# A nanobody against structural protein P5 of Alistipes indistinctus

The target was structural protein P5, or possibly one domain of it: MSNARGIRNNNPGNIRKDGSVWRGEVAGPDKSFKTFETMAWGIRAIYHLLNNYRLLYGCDTIEKMIRRWAPPEDGNDTESYISTVANLSGVPRTSRLTTTDRSVMEPIVRAMLRVETGMDVSAADYNQAWERFLKHKK

The starting binder was a nanobody (VHH): QVQLVESGGGLVQAGGSLRLSCAASGSTFRPYDMGWYRQAPGKQRDFLAVINKYGDTYYADSVKGRFTISRDNAKNTAYLQMNSLKVEDTAVYYCAAHRSARSEREYWGQGTQVTVSS

Predicted complex (target, then binder):
Amino acid sequence: MSNARGIRNNNPGNIRKDGSVWRGEVAGPDKSFKTFETMAWGIRAIYHLLNNYRLLYGCDTIEKMIRRWAPPEDGNDTESYISTVANLSGVPRTSRLTTTDRSVMEPIVRAMLRVETGMDVSAADYNQAWERFLKHKK
Amino acid sequence: QVQLVESGGGLVQAGGSLRLSCAASGSTFRPYDMGWYRQAPGKQRDFLAVINKYGDTYYADSVKGRFTISRDNAKNTAYLQMNSLKVEDTAVYYCAAHRSARSEREYWGQGTQVTVSS
């Protein structure tokens, strides 16, 4: 049985190619989705986007973030996604988030990764991803 | 490709109002989220307001109740109505168009100066 697409691409956020090249992005065989060199870079990309969601788009709660991340107009079951992330993370869906607070954001990203890929990844991947996010967050 | 041009900036006394416009050309901005930002000299660019492609709006606490963002997709234009202006609102104001939820592809205007005198 093959791994989920996001696991194979080290891109657990299933971030699409858009003509830009992101930190840790490498060439890969998937024609539609980005490939990262390591899972840590792929998780860092999720932290980076959610930080931008808060800072640039006013999306400072789970429900606002997930509505932007997986809008119902694109065919997603957004309400189920929001509920799953809130339940798994233990963070209420309307709580205001500080995207540089690892104790809040890592459970959220772990839940999102599980929704996107059906899998968990190592604690080491999350440790490295957070270090990289802080180093390159600007 | 989308090009953005801000207009409506200028000098205004504290307590006054201004309406900024952000006109898009090159293609329709309908599929984009439109935002307004400002930057005072020596400071980071601050988020003010966004109106997403579905019409939902979000505001920074510093401007909530005083500023109103809107969009007119038929005219390819976004607006920022600024009321009860304070000297602290003095800055260069920028609009931006943001494409796709999981993307960093974005377009920025050149900025328009707003100066609020006491």

The site on the target combined helical residues, including H48, L49, N52, Y53, L56, Y57, R68, W69 and E116, with loop residues such as G13, D18, W22, G58, E73 and R96. The nanobody met it with all three CDR loops and part of its framework. Numbering runs sequentially along each chain and follows no antibody scheme.

All structures and binding outcomes here came from computational prediction, and none was measured in an assay. Each candidate added one mutation to the working design, the best sequence up to that point, and was compared with it.

## Around the target's D18, R68 and K64

The first candidate carried S103->Y in CDR3, where the serine had hydrogen-bonded to the target's D18. Carrying this mutation, the binder was predicted to interact more weakly than the starting design did. The model could not place it reliably, so its new contacts were unknown. An aromatic ring may have been too bulky for a spot that had held a small polar group.

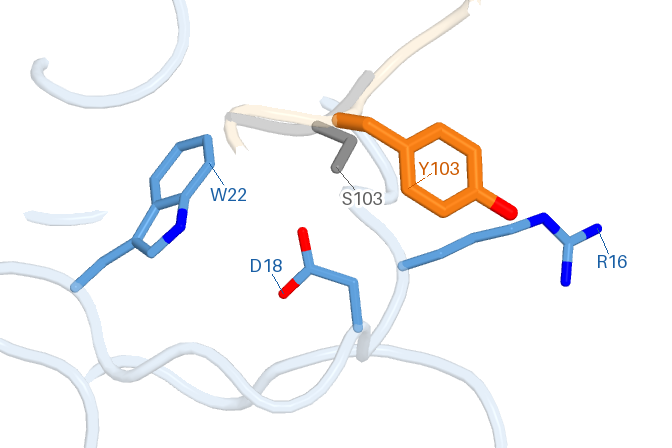
S103->Y near the target's R16, D18 and W22, with the old side chain in gray, the new one in orange and target residues in blue. Each close-up shows one of several predicted models, with close polar atoms joined by dashes; the text counts only contacts that most of the models share.

In CDR1, the binder's D33 formed a salt bridge with the target's R68. Given D33->N, the candidate was expected to fall short of the working design, and its pose was uncertain. Asparagine keeps roughly the shape of aspartate but has no charge, which suggested that the attraction to arginine mattered.

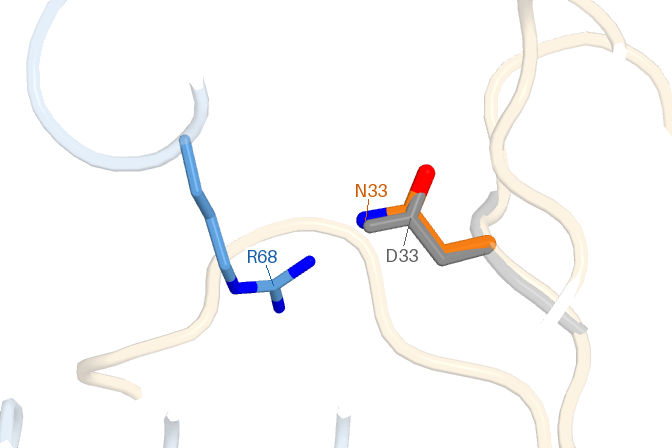
D33->N beside the target's R68, with the candidate overlaid on the earlier design's pose.

D33->H put an imidazole ring in place of the same salt-bridging aspartate. This appeared, in the model, to impair binding, and no dependable arrangement emerged. Histidine is larger and is either neutral or positive, so it probably made a poor partner for the target's R68.

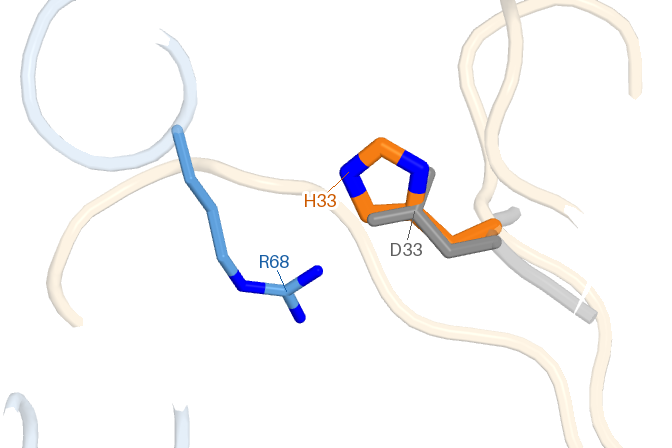
D33->H and the target's R68.

Y58->D changed a CDR2 tyrosine that lay against the target's K64. The model's guess was that it weakened binding, with the complex left poorly defined. A carboxylate near lysine can look attractive, but any such pairing apparently failed to replace the broad packing surface of the ring.

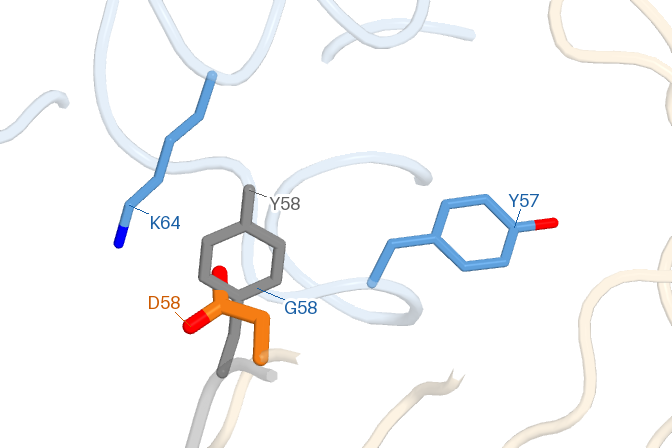
Y58->D with the target's Y57, G58 and K64.

D33->E lengthened the binder's acidic partner for the target's R68 by one methylene group. Predicted binding after this mutation was weaker, again without a trustworthy pose. Since glutamate kept the charge, charge alone was evidently not enough. Together, the three substitutions suggested that position 33 needed a carboxylate at the reach of aspartate. The starting sequence remained the working design.

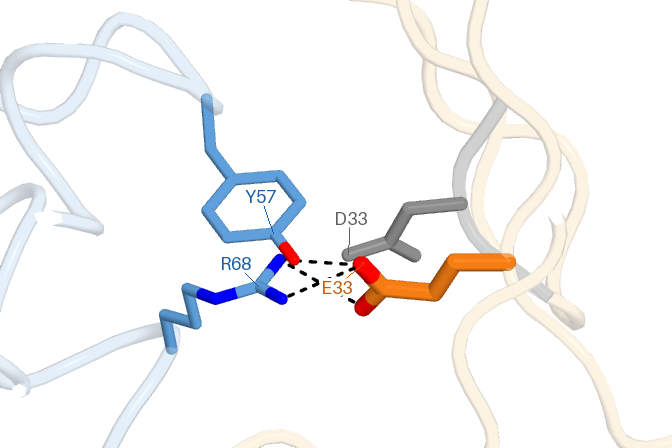
D33->E near the target's Y57 and R68.

## Along CDR3

S103->D replaced the serine that hydrogen-bonded to the target's D18 with an acid. Under this mutation, the computed interaction with the target was favoured, and the candidate became the working design. D103 packed against D18 without the former hydrogen bond, while the binder's D56 lost its salt bridge to the target's R67. These contacts did not explain the gain, particularly as neighbouring acids usually repel. An effect on the shape of the loop was possible but unproven.

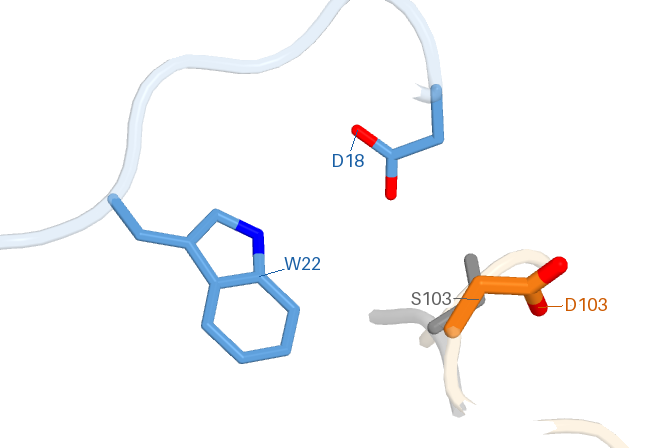
S103->D beside the target's D18 and W22.

Next came E104->L. The binder's glutamate had rested on the target's W22 and H48 and hydrogen-bonded to H48 and N52. With leucine there, the binder was predicted to form a far weaker interaction than the working design, and it could not be positioned with confidence. Leucine cannot make side-chain hydrogen bonds, and in this version of the loop it apparently gained nothing to make up for them.

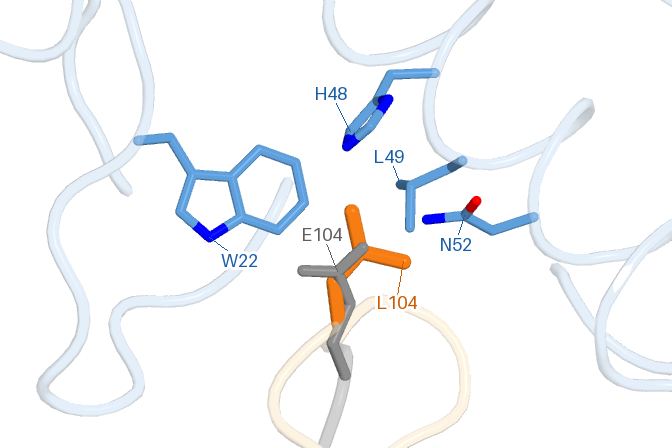
E104->L among the target's W22, H48, L49 and N52.

The binder's S100 only grazed the target's R68. Given S100->V, the candidate was expected to fall far short of the working design, and it had no convincing pose. Valine branches close to the backbone and lacks a hydroxyl, so it may have crowded the loop or disturbed its shape.

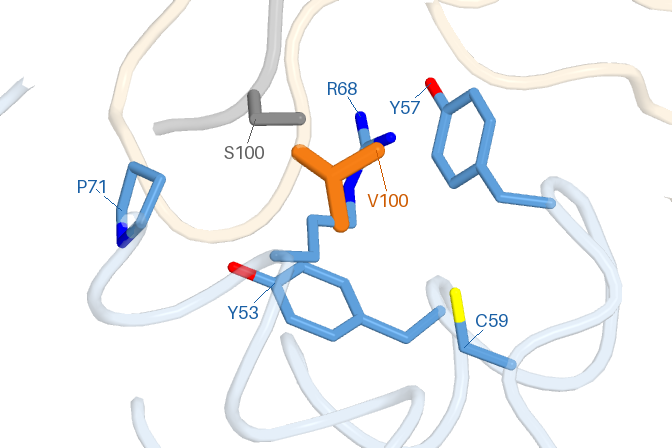
S100->V overlaid on the earlier design's pose, with the target's Y53, Y57, C59, R68 and P71.

S100->M offered a longer, flexible, unbranched side chain at that same light contact with the target's R68. It appeared to impair modelled binding severely, leaving the placement unresolved. Branching therefore could not be the whole explanation. Both replacements were larger and less polar than serine, which suggested that a residue with little direct contact could still be tightly constrained.

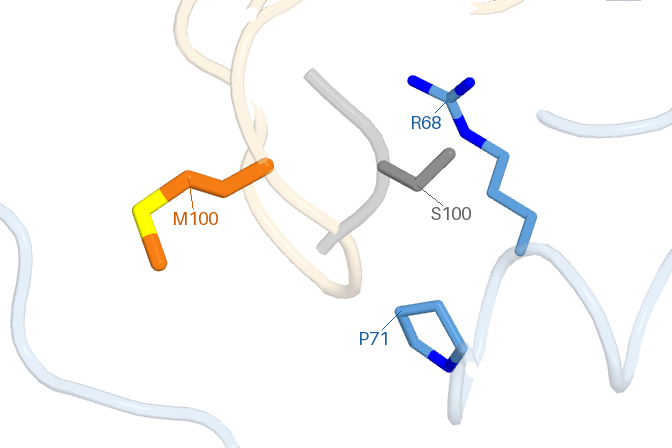
S100->M near the target's R68 and P71.

## The CDR2 contacts

Y58->W enlarged the binder's aromatic residue that, in the working design, packed against the target's G58 and K64. The model's guess was that binding weakened greatly, and it offered no reliable geometry. With both aspartate and tryptophan disfavoured, the position seemed to suit the particular size and shape of tyrosine.

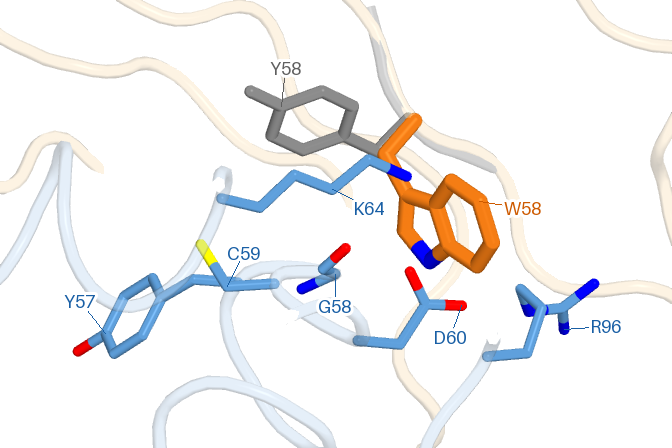
Y58->W overlaid on the earlier design's pose, with the target's Y57, G58, C59, D60, K64 and R96.

The binder's K53 formed a salt bridge with the target's E73 in the working design, and K53->M exchanged it for an uncharged chain of similar length. Computed binding after the mutation was much weaker, with the pose in doubt. Loss of the charge pair was a plausible cause, although this bridge did not appear in every favoured design. The working design still carried S103->D alone.

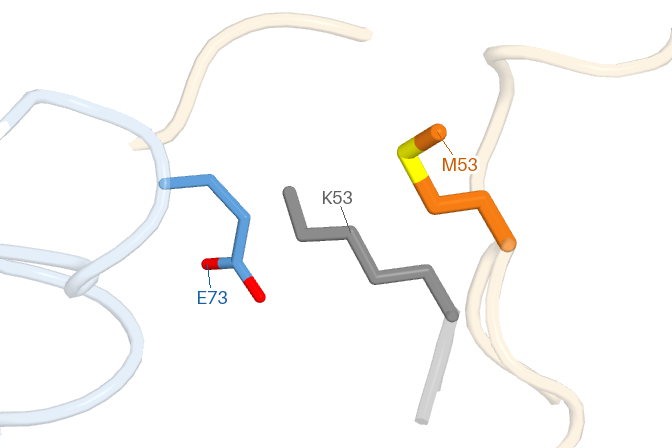
K53->M opposite the target's E73.

## CDR3 from position 101 to 104

D103->A trimmed the binder's aspartate, which lay against the target's D18, to a methyl group. Under this mutation, the interaction was predicted to be strongly disfavoured, and no stable placement was found. Removing an acid from beside another acid had not helped. Together with the tyrosine result, this suggested a preference for a compact polar side chain.

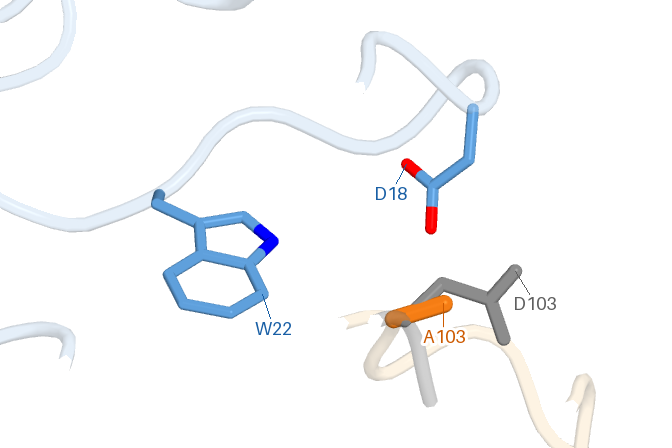
D103->A with the target's D18 and W22.

A101->G removed the methyl group from a binder residue whose backbone hydrogen-bonded to the target's Y53. Carrying it, the binder formed a stronger predicted interaction than the working design, and the mutation was kept alongside S103->D. The bond to Y53 survived. In addition, the binder's R99 gained a backbone hydrogen bond to the target's R68, and the binder's R105 gained a salt bridge to the target's D18. Glycine allows backbone angles that alanine resists, so it may have let the loop settle and its neighbours reach these partners.

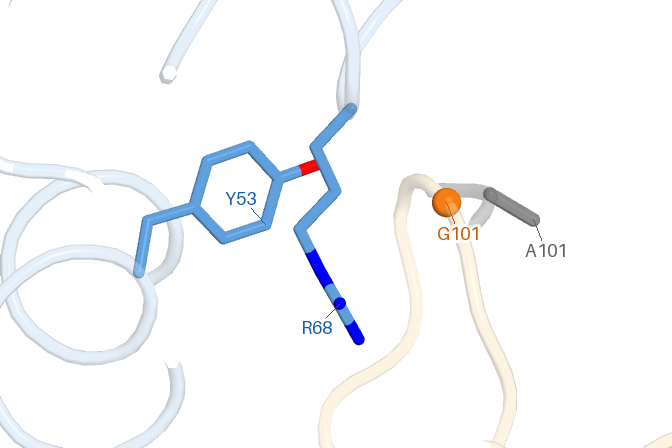
A101->G near the target's Y53 and R68.

E104->L was then tried on this new background, where the glutamate hydrogen-bonded to the target's W22 and H48 and packed on W22. Given the mutation, the candidate was expected to surpass the working design by a wide margin, and it became the new working design. L104 nestled against the target's W22, L49 and N52, although the binder's H98 lost its hydrogen bond to the target's Y57. Tryptophan and leucine offer a nonpolar surface well suited to a leucine partner.

The same mutation had been strongly disfavoured earlier, and the two backgrounds differed only by A101->G. The glycine may have allowed the loop to present leucine to this patch. A mutation's predicted value could thus reverse after a small change nearby.

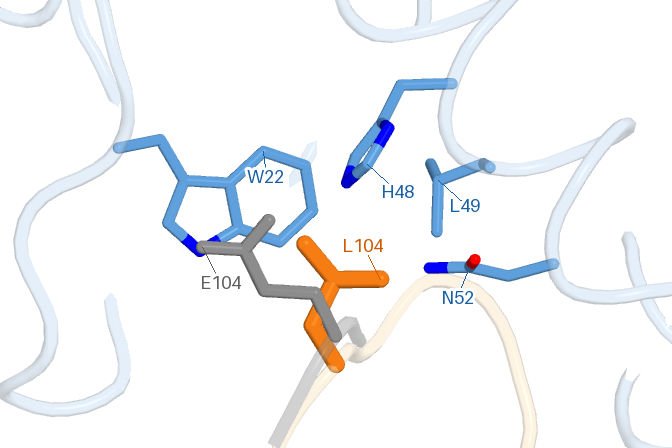
E104->L on the G101 background, with the target's W22, H48, L49 and N52.

L104->G removed the binder side chain that packed against the target's W22, L49 and N52. In the model, it appeared to impair binding greatly, and the complex was no longer well defined. This supported the inference that leucine contributed by covering the patch, and that merely being rid of glutamate was insufficient.

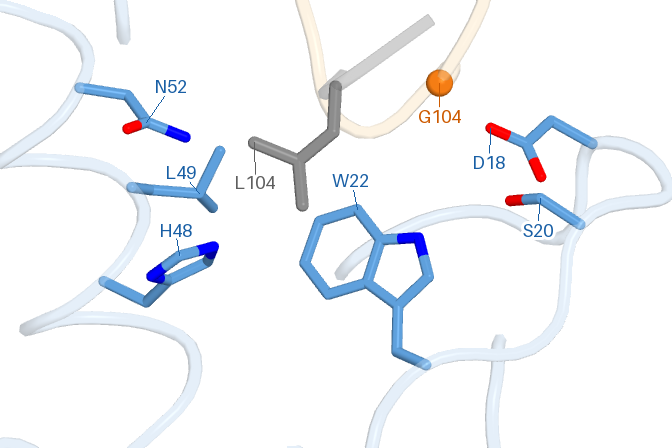
L104->G overlaid on the earlier design's pose, with the target's D18, S20, W22, H48, L49 and N52.

D103->N neutralised the binder's aspartate, which now sat close to the like charge of the target's D18. The model's guess was that this weakened binding, so the working design stayed as it was. N103 made only glancing contact with the target's D18, L49, Y53 and R68. The binder's K53 regained its salt bridge to the target's E73, and the binder's G101 gained a backbone-to-backbone hydrogen bond with the target's R68, while the binder's Y58 lost its packing on the target's C59. These mixed changes did not clearly account for the preference for aspartate.

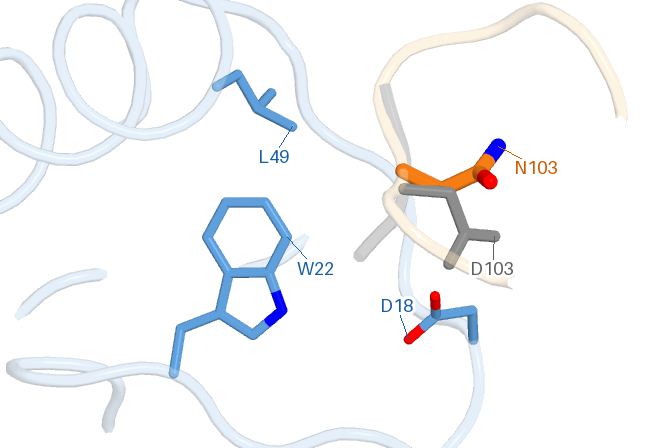
D103->N near the target's D18, W22 and L49.

## What this target wants from a binder

The best design overall carried A101->G, S103->D and E104->L. It was predicted to bind far better than the start, with a confidently modelled interface: QVQLVESGGGLVQAGGSLRLSCAASGSTFRPYDMGWYRQAPGKQRDFLAVINKYGDTYYADSVKGRFTISRDNAKNTAYLQMNSLKVEDTAVYYCAAHRSGRDLREYWGQGTQVTVSS

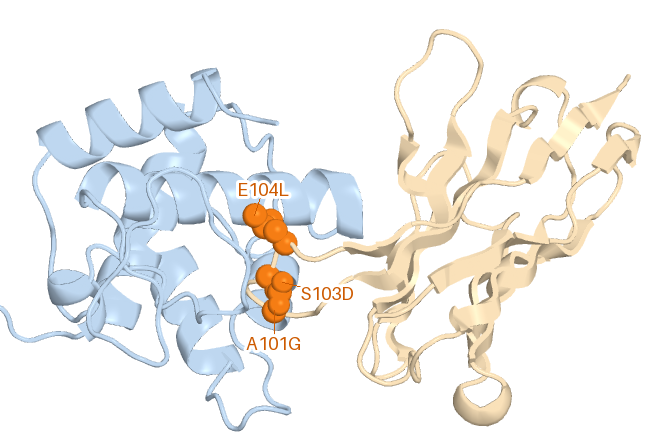
The whole final complex, with the target in pale blue, the binder in pale orange and the side chains that differ from the start as orange spheres.

In CDR3, the predictions favoured leucine at 104 against the target's W22, L49 and N52, provided that glycine occupied 101. They favoured aspartate at 103 despite the nearby target D18, and the small, polar serine at 100. Elsewhere they favoured aspartate at 33 to pair with the target's R68, tyrosine at 58 for packing, and lysine over methionine at 53, near the target's E73.

Other modelled contacts carried the interface but were never tested by mutation. The binder's R102 hydrogen-bonded to the backbone of the target's G13 and W69 and paired with E116, while the binder's R105 engaged the target's D18. The binder's Y37, F47, V50 and H98 covered the target's stretch from L56 to G58, and its D61 paired with the target's R96.

The predictions argued against neutralising or lengthening the acid at 33, adding nonpolar bulk at 100, putting aspartate or tryptophan at 58, and emptying 104. They also disfavoured tyrosine, alanine and asparagine at 103. Above all, they favoured choosing CDR3 residues together, since the side chain preferred at 104 depended on the residue at 101.